Designing a helical minibinder against ribonuclease M5

The site on ribonuclease M5 from Bacillales posed a problem of mixed chemistry: its largely helical surface set acidic and basic side chains among aromatic and aliphatic ones. A binder had to cover the nonpolar parts while compensating any charges it shielded from water. All structures and changes in binding described here came from prediction, not measurement.

Target sequence: MVLKRIKEVIVVEGRNDTVAVKRAVEADTIETRGSAISKQVLAEIERAQHLRGVIVLTDPDYAGERIRRIISEHVPGVKHAFLSQKLAKGKNKVGVEHASAEAIAQALEQVRSPEGFFDKEGPITWEEYVDLGFAGSPDSRHFREQVAEELGIGYGNAKQFFRRLHILCVNREELYQAINRVRKDAGDEAKDDFCTYA

Starting binder: SRAELEQAIANARDQVEFFSEKVQKIQRRIQKVQRKLANGNLSPRNRRFYQLYLKLLQEKLAQRIASRQEEQAILAALEAQ

Predicted starting complex, target first:
């Protein structure tokens, strides 16, 4: 049977986790090597995220969640795969290395992504998106264009841009910072522009 | 081993420094947003944005303070060995 190929680099804690992942899918891994994560490993993860994308798959315990948190704060936009403690349970320990190949493959296939354009789940809800001014007014198109340019992503109609924010994993803080820059440029007296007819 | 311990200490110090810098940056941003909200000349649209932004920043500040405290505790435990 041919293993499903995963283009993203999968970050795991150690060699035994790499072995378990490679039994489940065709993928490359980066190992954090124990409970501590070094600057060098974080730099490798950042490069991998830029080039291929990254999925974090750590043990469902305190140490694994600490590693996940650290990676998420250092490398924006990484994806997260989760195994429950039940599915990762061995005789004496819990860990990715103890999960079945089927459980690992399913966790990677269920990699969290934006769900439903008009659902409350994901990085930002449609209600918050409208509250921020991205839809529902004559100015919304221009505002979407300005924010899209600031984020370096493609713009579109209200639904298309909302989808892109979710698909490209733009987090709420990044979005608010981009909005702040756009509004500073338009309304901040540090910019010299008044609206004039040219 | 001692080499592994020294590396773990260095990594924990790096994390404390990282989150400390993040806390300081977000505290400065909060101060700027609070000054904007104290300004009586904000349009209703801009006031709403800064209210939402302040709420987000305060949530993030709490998260980053907690992360710094966690890394500080880990560092202290490692240094006591």

The 81-residue binder met the target with two helices. At each step, a script made swaps in the baseline, the best binder so far. Only a variant that scored above it, meaning better predicted binding, was carried forward.

Step 1. K32R/R35Q changed two helix 1 residues that had no steady contact with the target. The variant scored level with the baseline. Neither replacement found a partner, which probably explained the tie, although binder Glu59 lost its salt bridge to target Arg172.

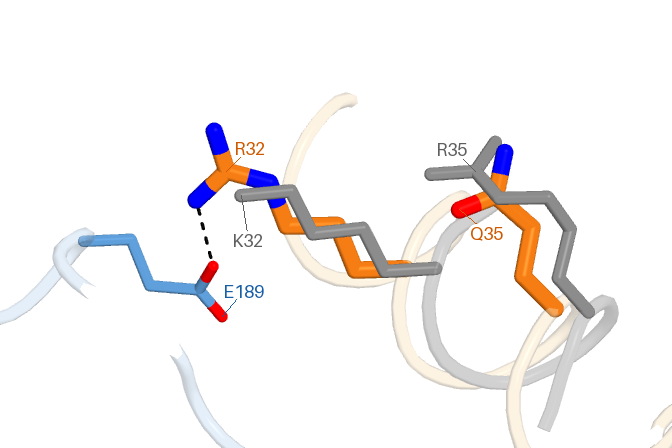
K32R/R35Q with target Glu189, showing old side chains in gray, new ones in orange and target residues in blue. Each close-up shows one of several predicted models, with close polar atoms joined by dashes; the discussion ignores those that don't recur across predictions.

Step 2. R48N/F49M/K60N altered helix 2, where Arg48 paired with target Asp131, Phe49 lay against target Tyr176, Ile179, Asn180 and Arg183, and Lys60 grazed target Glu173. It scored below the baseline. The binder could not be placed reliably, perhaps because a salt bridge and a broad aromatic contact went together.

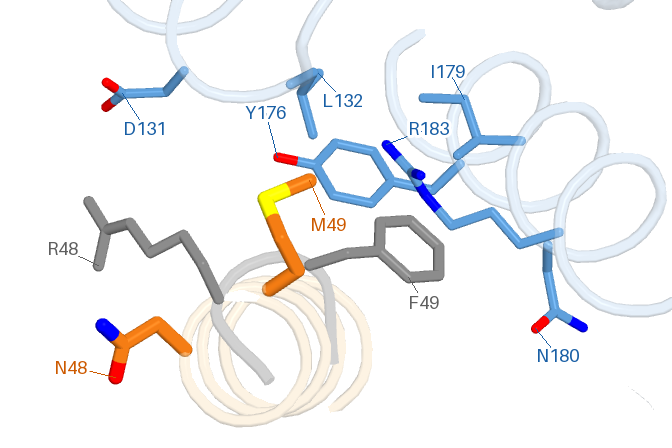
F49M/R48N laid onto the earlier pose, with target Asp131, Tyr176, Ile179 and Arg183.

Step 3. N11I/L56H replaced Asn11 in helix 1, beside target loop residues Ala36 and Ser38, and Leu56 in helix 2, against target Arg172 and Tyr176. The pair scored below the baseline. No trustworthy pose emerged, so contacts could not explain the loss.

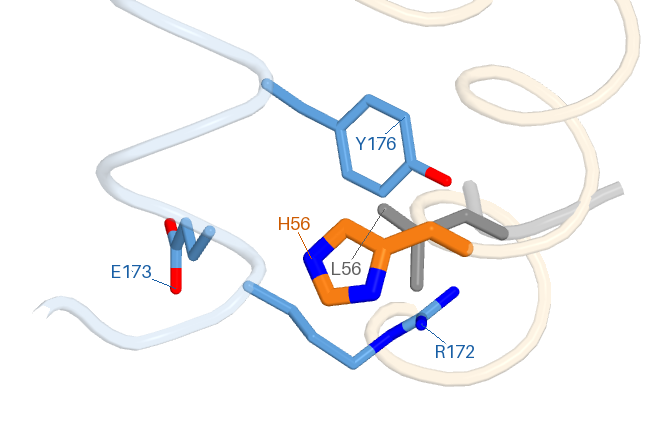
L56H with target Arg172, Glu173 and Tyr176.

Step 4. I26T/L56F changed Ile26, a helix 1 residue without a steady partner, and Leu56, on target Arg172 and Tyr176. This variant scored far above the baseline and replaced it. Phe56 kept those neighbors and reached target Glu173, while binder Arg64 gained packing against target Glu73. Thr26 stayed unengaged, so fuller coverage at 56 was the likelier cause, though it was not isolated.

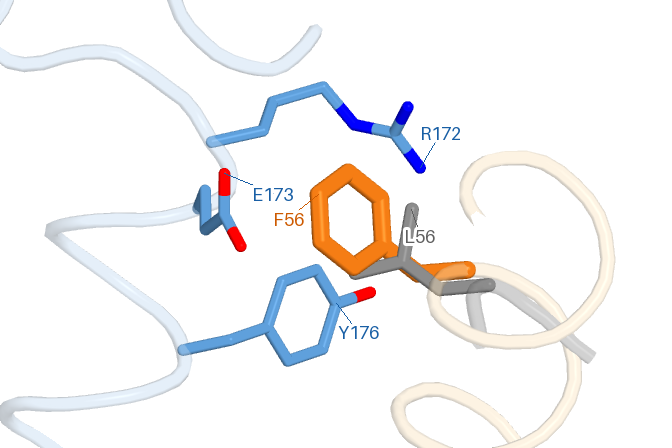
L56F with target Arg172, Glu173 and Tyr176.

Step 5. F18H/F19K/R64N changed residues gathered around target Glu73. In helix 1, Phe18 also touched target His74 and Phe19 target Ile70; in helix 2, Arg64 formed salt bridges with target Glu73 and Glu173. The result scored far below the baseline. The binder shifted and no replacement held a steady contact, suggesting that this cluster had helped position both helices.

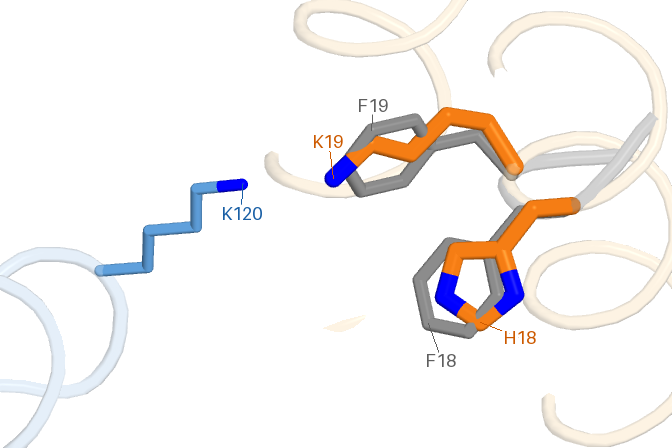
F18H/F19K with target Lys120, the old binder laid onto the new pose.

Step 6. K60R/E70D involved helix 2, where Lys60 skimmed target Glu73 and Glu173, and Glu70 engaged target Tyr62, Arg66 and Arg69. It scored below the baseline. Arg60 gained salt bridges to both glutamates. Asp70 kept the Tyr62 hydrogen bond and Arg69 salt bridge but lost packing against Tyr62 and Arg66, so its shorter reach may have outweighed the new charge pairs.

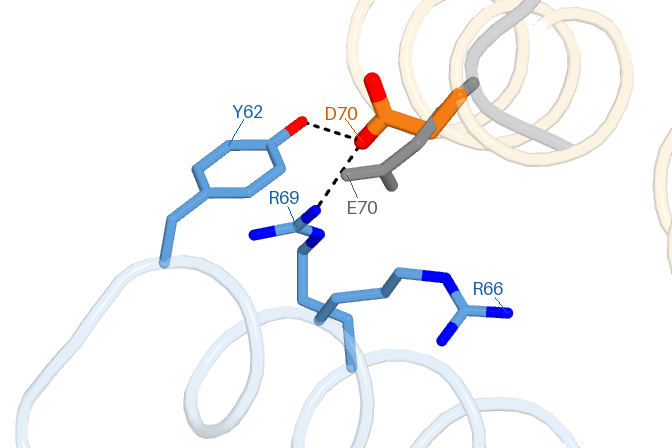
E70D with target Tyr62, Arg66 and Arg69.

Step 7. Y53R/F56M/E71F ran along helix 2. Tyr53 had touched target Tyr176 and Asn180, Phe56 had covered target Arg172, Glu173 and Tyr176, and Glu71 had paired with target Arg66. The trio scored far below the baseline. Arg53 and Met56 retained only Tyr176, while Phe71 traded the salt bridge for packing against target Ala36, Arg66 and Ile70. Any of these changes could have contributed.

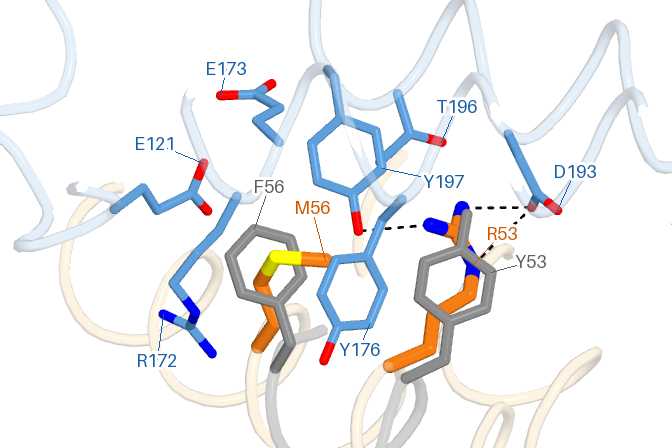
F56M/Y53R with target residues including Arg172, Glu173 and Tyr176.

Step 8. F56Q/E71V exchanged the ring beside target Tyr176 for an amide, and the acid paired with target Arg66 for a small hydrophobe. The design scored far below the baseline. Its placement was uncertain, but lost nonpolar cover and charge pairing were plausible causes.

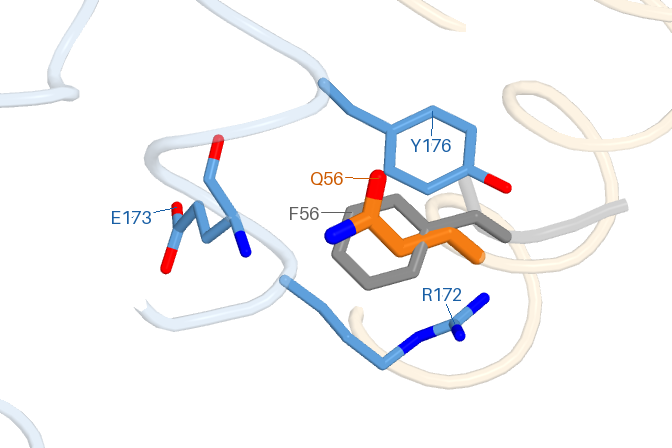
F56Q with target Arg172, Glu173 and Tyr176.

Step 9. F18L/R35S replaced Phe18, resting on target Glu73 and His74, and the unengaged Arg35. It scored below the baseline. Leu18 kept His74 and reached target Lys39 but left Glu73, suggesting that a flat ring fitted there better than a branched chain.

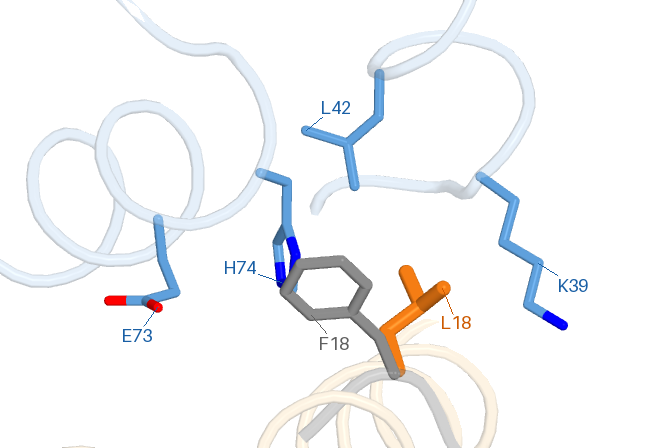
F18L with target Lys39, Leu42, Glu73 and His74.

Step 10. F19W/L52F enlarged Phe19, on target Ile70 and Glu73, and Leu52 of helix 2, on target Asp131, Leu132 and Tyr176. The bulkier variant scored below the baseline. Both residues kept their partners, but binder Gln15 lost its hydrogen bond to target His74, and binder Arg64 its packing against Glu73. The added volume may have disturbed neighboring contacts.

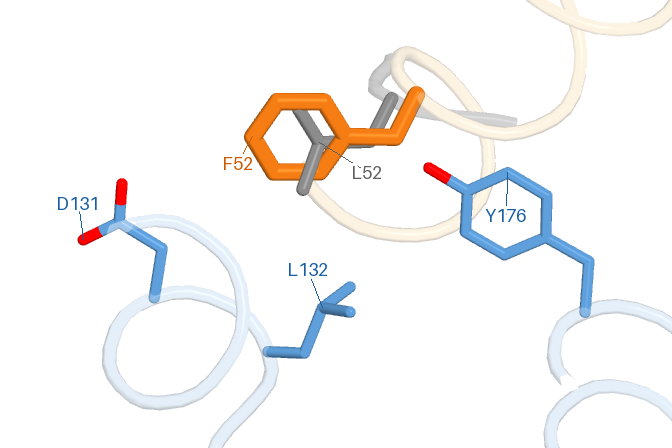
L52F with target Asp131, Leu132 and Tyr176.

Step 11. D14E/R64N lengthened Asp14 of helix 1, paired with target Lys39, and neutralized Arg64, paired with target Glu73 and Glu173. The combination scored far below the baseline and gave no dependable pose. R64N had now appeared in two large losses, hinting that those glutamates favored a positive partner, although other swaps accompanied it each time.

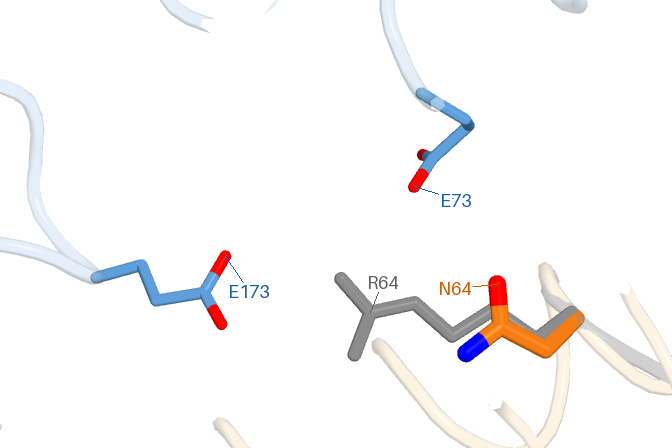
R64N with target Glu73 and Glu173.

Step 12. R29H/L42N changed Arg29 of helix 1, salt-bridged to target Asp193, and loop residue Leu42, which brushed target Asp185. The variant scored about even with the baseline and was not kept. Both contacts vanished while binder Asn46 met target Arg183, so they were probably dispensable or easily offset.

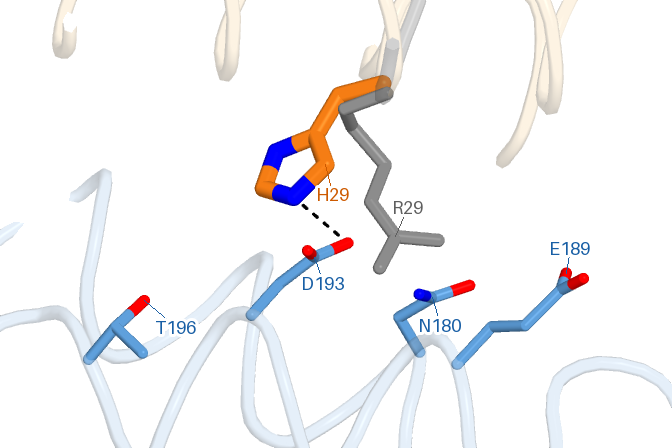
R29H with target Asn180, Glu189, Asp193 and Thr196.

Step 13. K60G/E70G removed the side chains of Lys60, near target Glu73 and Glu173, and Glu70, engaged with target Tyr62, Arg66 and Arg69. This scored far below the baseline. Neither glycine held a contact, and their flexibility may also have destabilized helix 2.

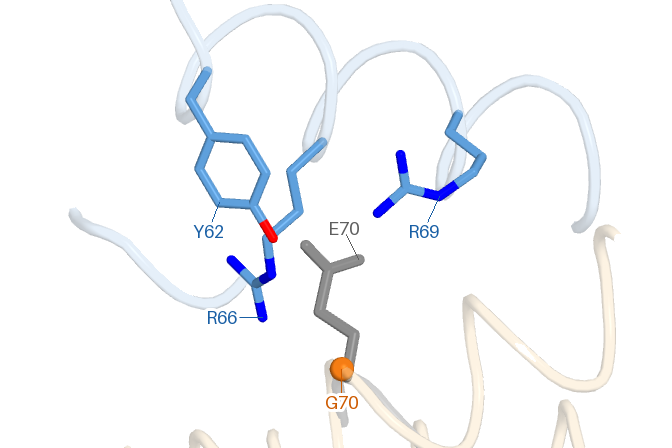
E70G with target Tyr62, Arg66 and Arg69.

Step 14. A12V/R45F/F56M spanned both helices. Ala12 in helix 1 had grazed target Ala36; in helix 2, Arg45 had hydrogen-bonded to target Ser137 and paired with target Asp139, and Phe56 had covered target Arg172, Glu173 and Tyr176. Scoring far above the baseline, the variant took its place. Phe45 lay against target Gly133 and Arg183, Val12 only brushed target Ala36 and Arg66, and Met56 this time kept all of Phe56's partners. Packing at 45 may have been worth more than the polar links, but no swap was isolated.

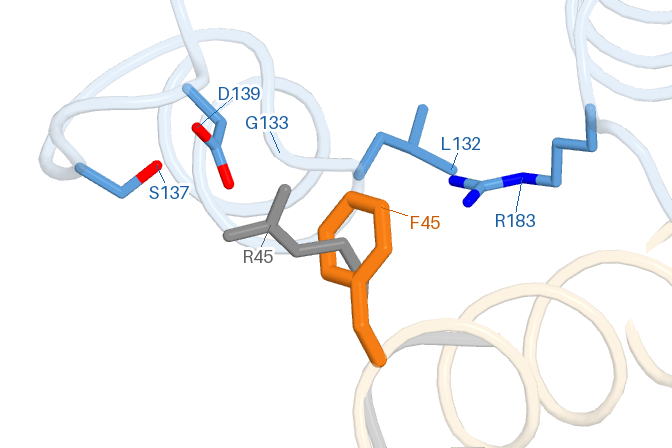
R45F with target Gly133, Ser137, Asp139 and Arg183.

Step 15. N11Y/F18Y replaced Asn11, which nestled against the target loop and hydrogen-bonded to its Ala36 backbone, and Phe18, on target Glu73 and His74. The pair scored far below the baseline. The binder moved and neither tyrosine made steady contact, possibly because the larger side chains did not fit the old pose.

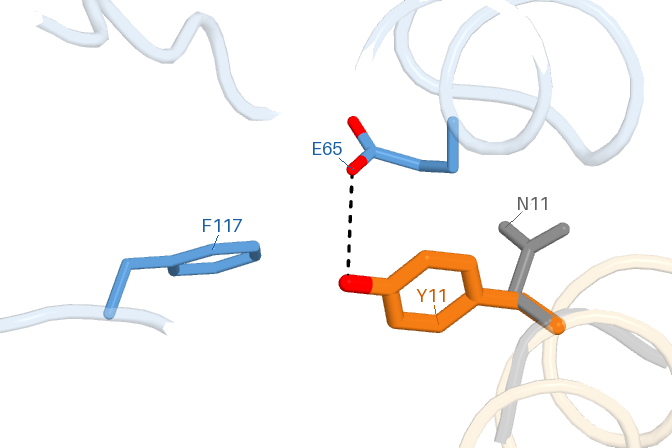
N11Y with target Glu65 and Phe117, the old binder laid onto the new pose.

Step 16. F19Y/F45R added a hydroxyl to Phe19, on target Ile70 and Glu73, and restored arginine where Phe45 met target Gly133 and Arg183. It scored below the baseline. Tyr19 hydrogen-bonded to target Arg69 but left Ile70, and Arg45 returned to target Asp139. Both traded packing for polar contacts, apparently an unfavorable exchange overall.

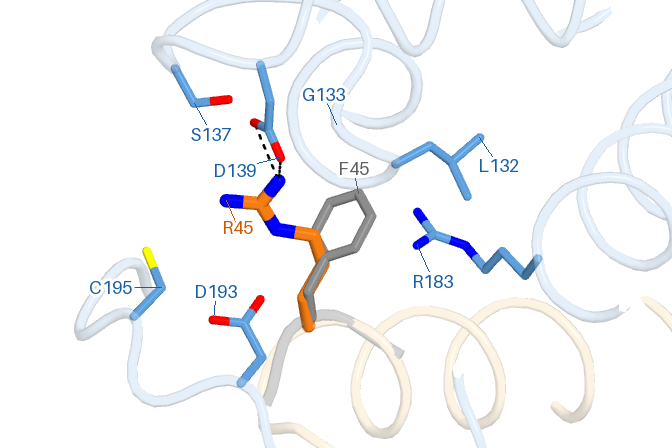
F45R with target Gly133, Ser137, Asp139 and Arg183.

Step 17. F19Y/R29K/F49W changed Phe19, on target Ile70 and Glu73; Arg29, now just reaching target Asn180; and Phe49, among target Leu132, Tyr176, Ile179, Asn180 and Arg183. The result scored below the baseline. Trp49 kept the same neighbors, Lys29 grazed target Gln177, and Tyr19 again left Ile70 for target Arg69. As in step 16, binder Arg64 and Glu70 lost some packing, casting suspicion on the shared F19Y.

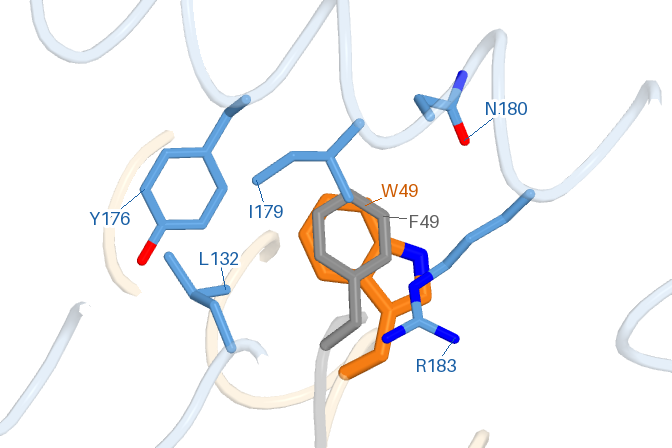
F49W with target Leu132, Tyr176, Ile179, Asn180 and Arg183.

The best design came from step 14 and carried A12V/I26T/R45F/L56M relative to the start. It scored far above the starting binder, with a confidently predicted interface.

Final binder: SRAELEQAIANVRDQVEFFSEKVQKTQRRIQKVQRKLANGNLSPFNRRFYQLYLKMLQEKLAQRIASRQEEQAILAALEAQ

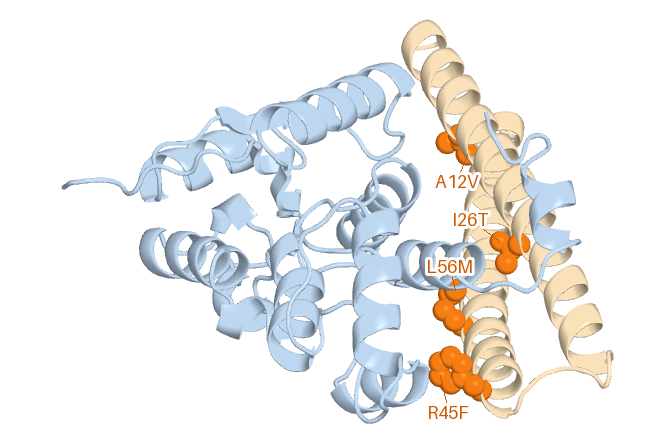
The final complex, with the target pale blue, the binder pale orange and side chains that differ from the start as orange spheres.

On binder helix 2, the predictions favored nonpolar cover around target Tyr176 from Phe49, Leu52, Tyr53 and phenylalanine or methionine at 56, extended by Phe45 toward target Gly133 and Arg183. They also favored long, complementary charges: binder Arg48 at target Asp131, Arg64 between target Glu73 and Glu173, and Glu70 and Glu71 at target Arg69 and Arg66. On helix 1, they favored compact Asn11 at the target's Ala36 loop, and the plain rings of Phe18 and Phe19 over target Ile70, Glu73 and His74.

Because swaps came in groups, the warnings remained inferences. The predictions disfavored polar residues at binder position 56, larger rings at 19, 49 and 52, shorter side chains at 64 and 70, and glycine within helix 2. A new salt bridge or hydrogen bond did not ensure better predicted binding, especially when it came at the cost of packing.